# Side-chain substitutions in a minibinder against GcvH

The target was the glycine cleavage system protein GcvH from a Syntrophomonadaceae bacterium.

Target sequence: MSNKNYEFPSDLLYNRQNYWLKKTEGRVRVGLSDYGQNTVGDVLYLELGQEGQKLQQGEEFGSIEAGKWVGTLQAPIRGRIAAVHDELSGKPAAINNSPYQSGWLYEMDNVDESQLKGMMDVNEYRAWVQEQIKLEEQECQYNG

Starting binder sequence: SRLAPKREKERLLDYFYRVRAEFMGQIEEAEGRDPARVAQLRAEYQAFKAAYIRENGKLEALLQ

This is the structural model for those sequences.
């Protein structure tokens, strides 16, 4: 029986790119969800944007080199990078080991809150993840 | 045929990490001895990574 029990904190917003967003005073903190870190695998190298950088939604701002995936990070929302998690570059495994705490990626300010209405709550995201897992299981069982 | 995109991603990832290992080996050999060579190798590696991601990003978009 599968034992893929991912964590889904209820106080976060999520999207289908597996970002979590946490609204704090004047800022939105962004990280990769527990499911997201599992799908990319062990993170070996991370590039993030720079403090002060303005991003459009979908704009590339960094990259991940990981055991199952190499790719770019696209901004889930429009805004300005207020802080980058600088220590993470020296300890990228924190993304895997503590995705919701020490594994956070960056914070944004100047965020138009209307963008958050398009995000998923925990119930929507959990359901979507369960569907992704089901699809993955079908792929593994598939034979000609 | 359902497995073809997954196997292709695994082959591309294997290729990426083989090239990365070659770059990291050359950088390690030059580190501390030839800073200009290290900078050149890192720039070449970043260009390779960007091209790799550009090719795979387009492929994944077509598969979605």
């Amino acid at each position: 029986m599968s034992n893929k029990n991912y964590e889904f904190p209820s106080d976060l917003l999520y999207n289908r790119q597996n970002y979590w967003l946490k609204k704090t005073e004047g800022r939105v903190r962004v990280g990769l969800s527990d499911y997201g870190q599992n799908t990319v695998g062990d993170v070996l190298y991370l590039e993030l944007g720079q403090e002060g950088q303005k991003l459009q939604q979908g704009e590339e701002f960094g990259s991940i080199e990981a055991g199952k995936w190499v790719g770019t990070l696209q901004a889930p929302i429009r805004g300005r990078i207020a802080a980058v998690h600088d220590e993470l570059s020296g300890k990228p495994a924190a993304i895997n080991n503590s995705p919701y705490q020490s594994g956070w990626l960056y914070e944004m300010d100047n965020v138009d809150e209307s963008q958050l209405k398009g995000m998923m709550d925990v119930n929507e995201y959990r359901a979507w993840v369960q569907e992704q897992i089901k699809l993955e299981e079908q792929e593994c069982q598939y034979n000609g | 045929s359902r497995l073809a995109p997954k196997r292709e991603k695994e082959r591309l990832l294997d290729y990426f990490y083989r090239v990365r290992a070659e770059f990291m080996g050359q950088i390690e050999e030059a580190e501390g001895r030839d800073p200009a060579r290290v900078a050149q190798l890192r720039a070449e590696y970043q260009a390779f990574k960007a091209a790799y991601i550009r090719e795979n990003g387009k492929l994944e978009a077509l598969l979605q």

All structures and effects on binding described here were predicted by computation, and none was measured.

## F16→Y and Y17→F

The first candidate combined F16→Y and Y17→F in helix 1 of the binder, and the pair was predicted to be harmless but no improvement. F16 had packed against target E65 and V70, whereas tyrosine kept the V70 contact and hydrogen-bonded to E65. At position 17, removing the hydroxyl cost a hydrogen bond to the backbone of target A66, although the ring still lay against target L44, A66 and V70.

Elsewhere, target W69 gained a hydrogen bond from binder E60 and lost its packing with binder L13. These gains and losses may have offset one another. The starting sequence remained the working design.

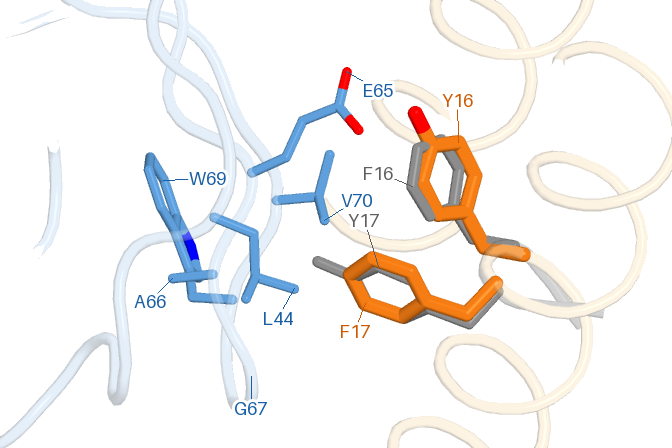
F16→Y and Y17→F are shown near target L44, E65, A66 and V70, with old side chains in gray, new ones in orange and target residues in blue. Dashes in these pictures mark polar contacts in a single prediction; the text counts only contacts that most of the models share.

## L3→Q

Near the start of helix 1, L3→Q left predicted binding essentially unchanged. Leucine had rested against target Y142, while the more polar glutamine only grazed target N143. The leucine contact therefore seemed to contribute little. The substitution was not kept.

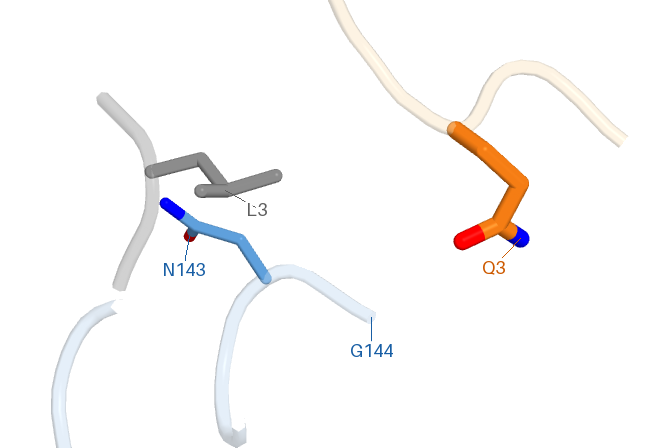
L3→Q is shown near target N143 and G144, with the old binder laid onto the new pose.

## R20→H

With R20→H in helix 1, the candidate was predicted to bind worse. Arginine had formed a salt bridge with target E65, and histidine instead packed against target Y45. Shorter and usually uncharged, histidine probably could not make up for the lost ion pair through ring packing. The working design retained R20.

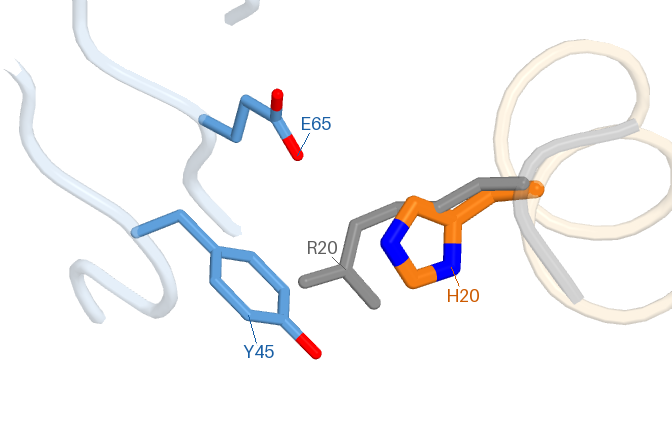
R20→H is shown with target Y45 and E65.

## L3→K

The substitution L3→K was predicted to be neutral. Like glutamine, lysine gave up the packing against target Y142 and merely brushed target N143. Binder L13 also lost contact with target W69. This tolerance again suggested that position 3 did not need a hydrophobic side chain, and the working design stayed as it was.

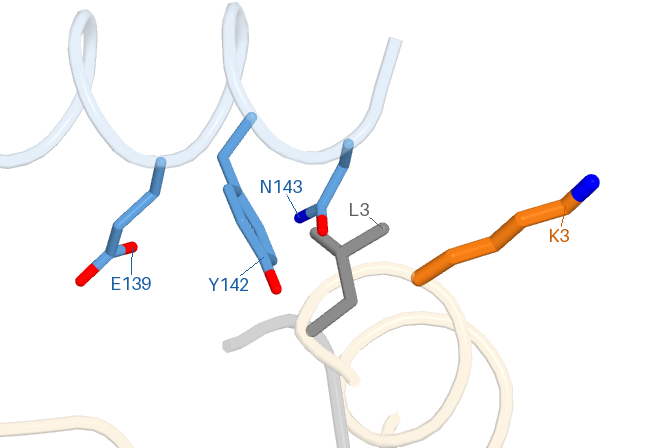
L3→K is shown with target E139, Y142 and N143.

## R2→V

At the neighboring position, R2→V made no appreciable difference to predicted binding. Arginine had made only glancing contact with target E139, and valine found no consistent partner. There was apparently little to lose by removing this charge. The candidate was set aside.

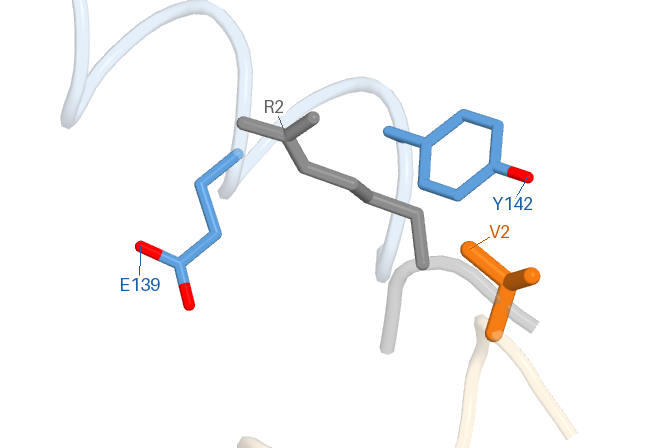
R2→V is shown with target E139 and Y142.

## K49→R

In helix 2, K49→R was predicted to be harmful. Lysine had formed salt bridges with target E47 and E65, hydrogen-bonded to target S63 and packed along E65. With arginine, the binder could not be placed reliably, so its new contacts were unknown. Charge alone seemed insufficient, perhaps because the broad guanidinium group fitted poorly where a compact ammonium group had sat. K49 stayed.

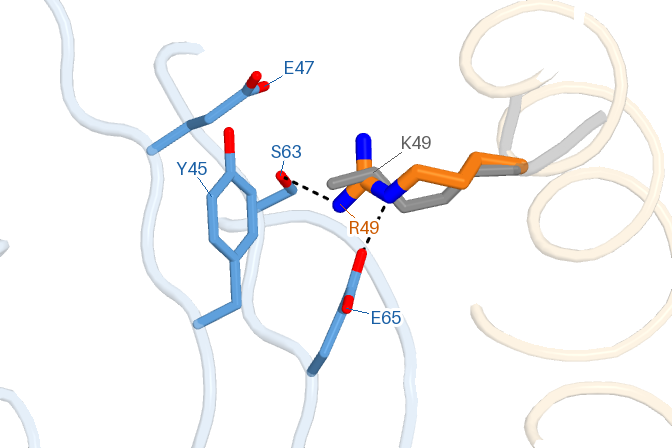
K49→R is shown with target Y45, E47, S63 and E65.

## K49→Y

The candidate carrying K49→Y was predicted to bind far worse, and it was discarded. Its position on the target was uncertain. Tyrosine could in principle donate a hydrogen bond, but its bulky, neutral ring was presumably a poor replacement for a positive charge between target E47 and E65.

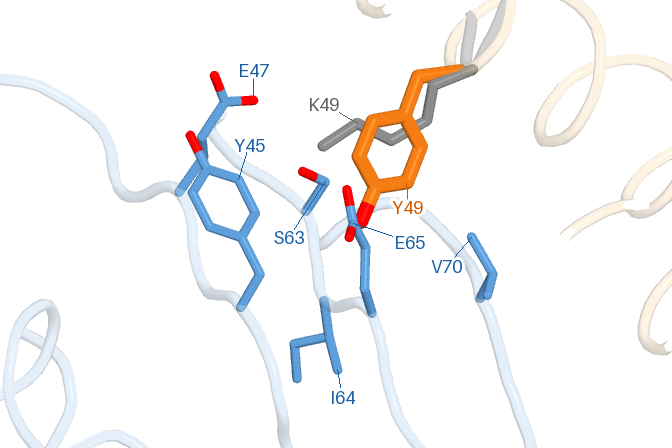
K49→Y is shown near target E47, S63 and E65, with the variant laid onto the earlier design's pose.

## L13→I

Back in helix 1, L13→I was predicted to be helpful. Both isomers packed against target K68 and W69, so the immediate partners did not explain the gain. New contacts appeared elsewhere: binder Y17 packed against target E65, binder R20 lay against target Y45, and binder Q46 hydrogen-bonded to target E47. Isoleucine, which branches closer to the backbone, may have subtly changed how the helices sat on the target. This candidate became the working design.

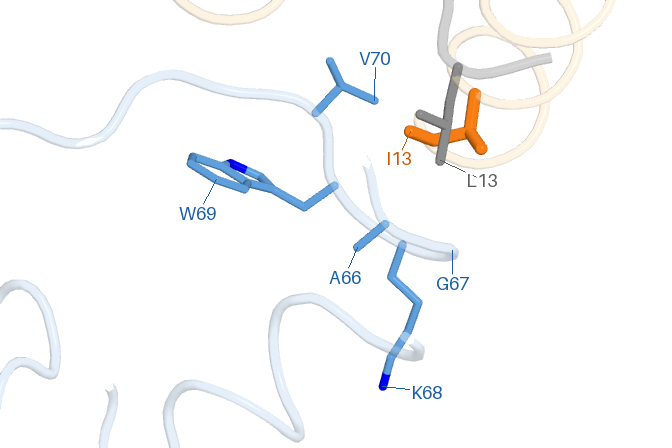
L13→I is shown with target A66, G67, K68, W69 and V70.

## K49→Q

On this new background, K49→Q was predicted to be very harmful. No dependable binding arrangement emerged. Glutamine offered hydrogen bonding, but it was shorter than lysine and could not form the salt bridges to target E47 and E65. Taken with arginine and tyrosine, it suggested that the site required both the charge and the shape of lysine, which was retained.

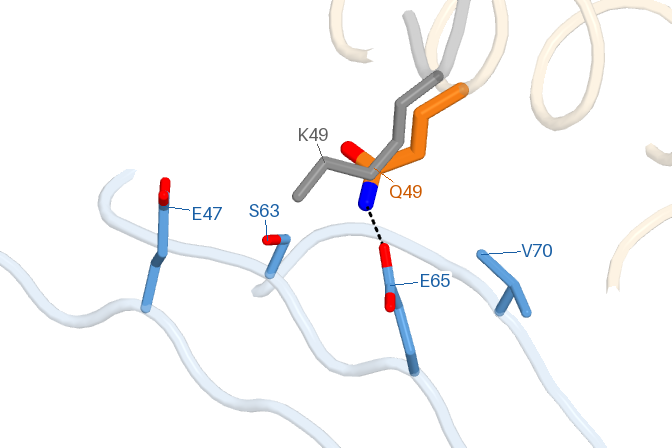
K49→Q is shown with target E47, S63, E65 and V70.

## I53→M and N56→Q

Together, I53→M and N56→Q in helix 2 gave a candidate predicted to bind much worse. Methionine covered target V70, G71 and T72, as isoleucine had. N56 had lacked a stable partner, whereas the longer glutamine packed against target W69 and hydrogen-bonded to the backbone of target V70.

In helix 1, however, binder Y17 lost its packing against target E65 and V70, and binder R20 no longer packed against target Y45. The longer side chains may have gained local contact at the other helix's expense. Neither substitution was tested alone, so neither could be singled out, and both were dropped.

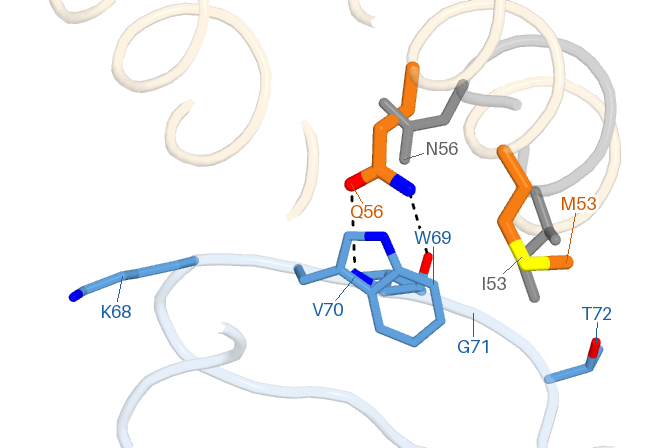
I53→M and N56→Q are shown with target W69, V70, G71 and T72.

## R20→M

A large loss in predicted binding followed R20→M. In the working design, arginine formed a salt bridge with target E65 while packing against and hydrogen-bonding to target Y45. The methionine complex was too uncertain for contacts to be assigned, but a long nonpolar chain probably could not stand in for the charged group. R20 was kept.

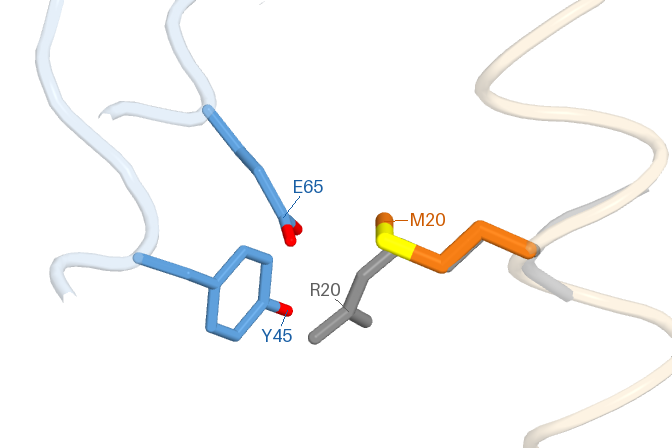
R20→M is shown near target Y45 and E65, with the variant laid onto the earlier design's pose.

## Y45→K

In the binder's helix 2, Y45→K was predicted to be strongly harmful. Tyrosine had hydrogen-bonded to target E65, whereas lysine made no lasting contact, and the binder shifted on the target. Binder G57 gained a backbone-to-backbone hydrogen bond with target T72, and binder L59 met target Q17 and Y19, but the contacts that had arrived with L13→I disappeared.

A nearby glutamate thus did not guarantee a salt bridge for an added lysine. The aromatic ring may have helped maintain the original arrangement, and the substitution was rejected.

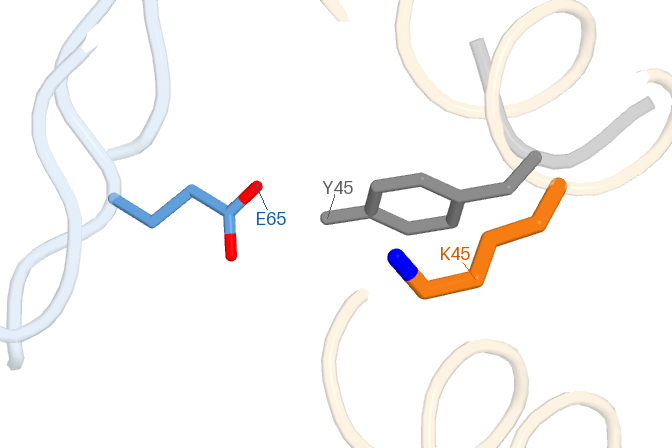
Binder Y45→K is shown with target E65.

## Y17→H and Y45→F

A candidate pairing Y17→H in helix 1 with Y45→F in helix 2 was predicted to bind better. Histidine preserved the hydrogen bond to the backbone of target A66 but gave up tyrosine's packing against target L44, E65, A66 and V70. Phenylalanine, lacking a hydroxyl, lost the hydrogen bond to target E65 and only skimmed that residue.

These reduced contacts did not account for the improvement, and the credit could not be divided between the substitutions. The result did suggest that the hydroxyl at binder position 45 was dispensable when the ring remained. Both substitutions entered the working design.

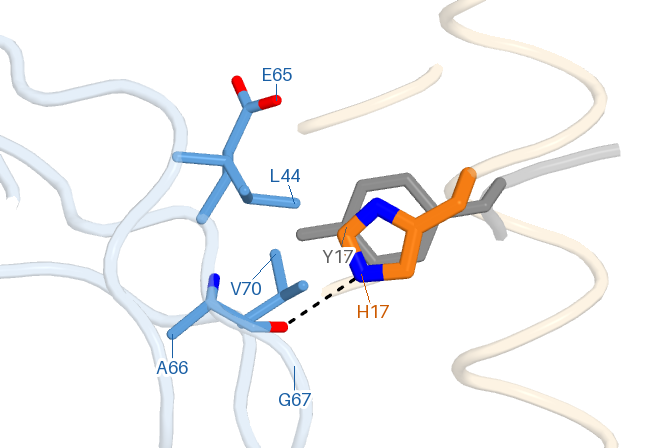
Y17→H is shown with target L44, E65, A66, G67 and V70.

## L3→A and R20→Q

Combining L3→A and R20→Q in helix 1 was predicted to be severely harmful. By this stage L3 had no regular target partner, while R20 packed against target Y45 and E65 and formed its salt bridge with E65. The candidate had no trustworthy placement on the target. Earlier results at both positions made the loss of arginine the likelier cause, although this pair did not isolate it. Neither substitution was carried forward.

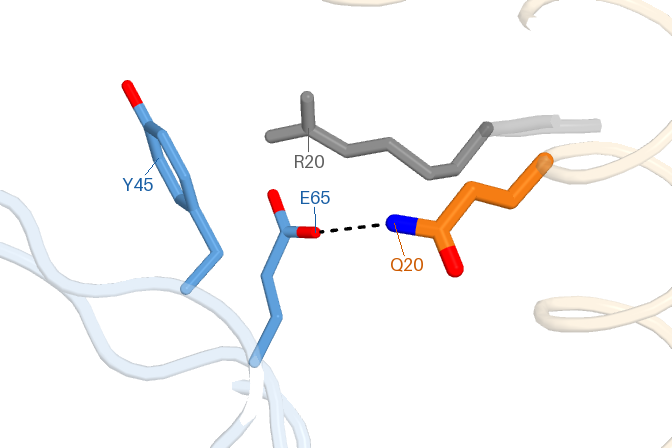
R20→Q is shown with target Y45 and E65.

## F16→Y

With F16→Y alone, the candidate was predicted to bind worse. Tyrosine again kept the contact with target V70 and exchanged packing against target E65 for a hydrogen bond. Binder L3, K6 and H17 gained contacts with target Y142, E139 and G67, respectively, while binder Q46 lost its hydrogen bond to target E47.

The added hydroxyl may have unsettled the polar network around the target glutamates. Because F16→Y had been harmless alongside Y17→F in the starting sequence, its effect probably depended on the surrounding residues. F16 was retained.

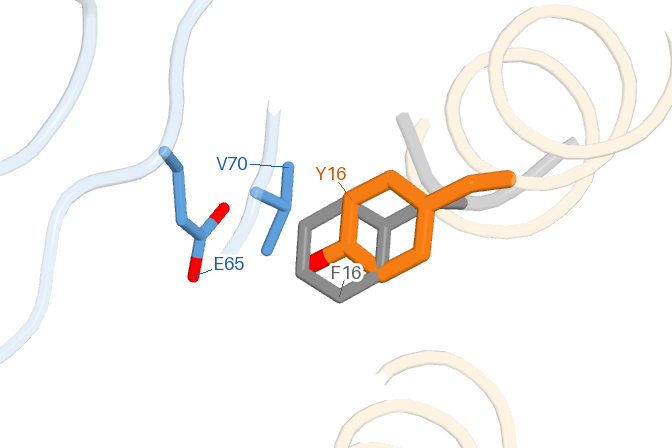
F16→Y is shown with target E65 and V70.

## P5→T

Early in helix 1, P5→T was predicted to be helpful. Neither proline nor threonine made sustained contact with the target. Elsewhere, binder K6 gained a salt bridge with target E139, binder F45 packed against target E65, and binder E60 hydrogen-bonded to target W69. The effect was presumably indirect: proline restricts the backbone and lacks an amide hydrogen, so replacing it may have let the helix settle differently. T5 joined the working design.

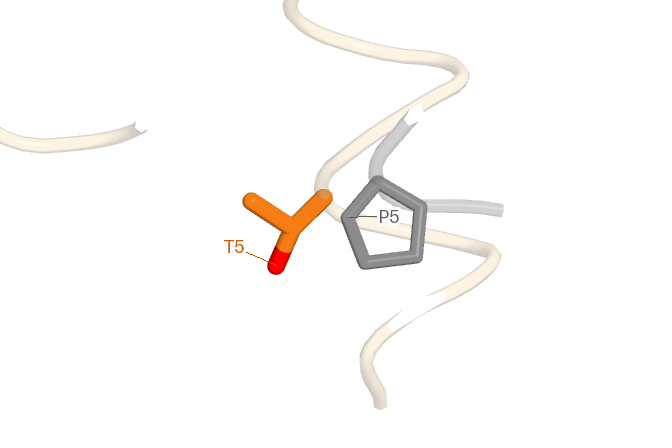
P5→T is shown with no target residue close enough to be drawn.

## I13→L

The reversion I13→L was predicted to be harmful. Isoleucine now packed against target K68, W69 and V70, whereas leucine reached only K68. The preference for isoleucine had therefore appeared in both directions and on different backgrounds, suggesting that side-chain shape mattered here beyond hydrophobicity. I13 was kept.

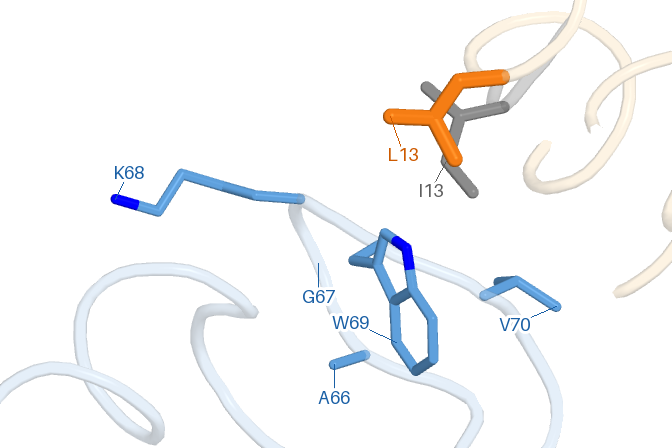
I13→L is shown with target A66, G67, K68, W69 and V70.

## The design with P5→T, L13→I, Y17→H and Y45→F

The best design overall carried these four substitutions. It was predicted to bind far better than the starting binder, and its interface was modelled with confidence.

Final binder sequence: SRLATKREKERLIDYFHRVRAEFMGQIEEAEGRDPARVAQLRAEFQAFKAAYIRENGKLEALLQ

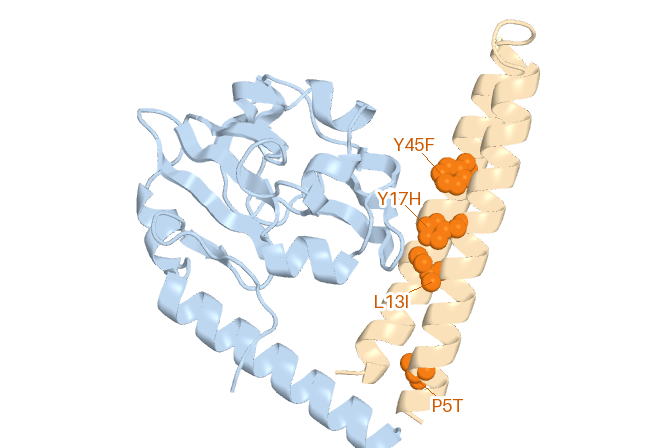
The whole final complex is shown with the target in pale blue, the binder in pale orange and the side chains that differ from the start as orange spheres.

## What the predictions favored for GcvH

The predictions favored precisely placed positive charges facing target E47 and E65. At binder position 49, lysine bridged these glutamates and hydrogen-bonded to target S63. At position 20, arginine paired with target E65 and lay against target Y45. Every candidate that replaced either residue was predicted to bind worse, even when the charge was conserved.

Beside this charged center, the favored design covered the target strand around V70 with hydrophobic and aromatic side chains. Isoleucine was preferred to leucine at binder position 13, and F16, Y52 and I53 completed the packing, although Y52 was never varied. Histidine at binder position 17, bonded to the backbone of target A66, and phenylalanine at position 45, against target E65, were favored as a pair.

Around the edge, binder Q46 and E60 hydrogen-bonded to target E47 and W69, respectively, and binder R2 and K6 formed salt bridges with target E139. Positions 2 and 3 had tolerated the single substitutions tried in the starting binder, while threonine was preferred to proline at position 5 despite having no stable partner of its own.

The predictions argued against replacing binder R20 or K49, putting lysine in place of the ring at position 45, introducing M53 and Q56 together, or adding a hydroxyl to F16 once I13, H17 and F45 were present. Several of these changes created new contacts yet lowered predicted binding, so an added contact was best judged by what happened to the rest of the interface.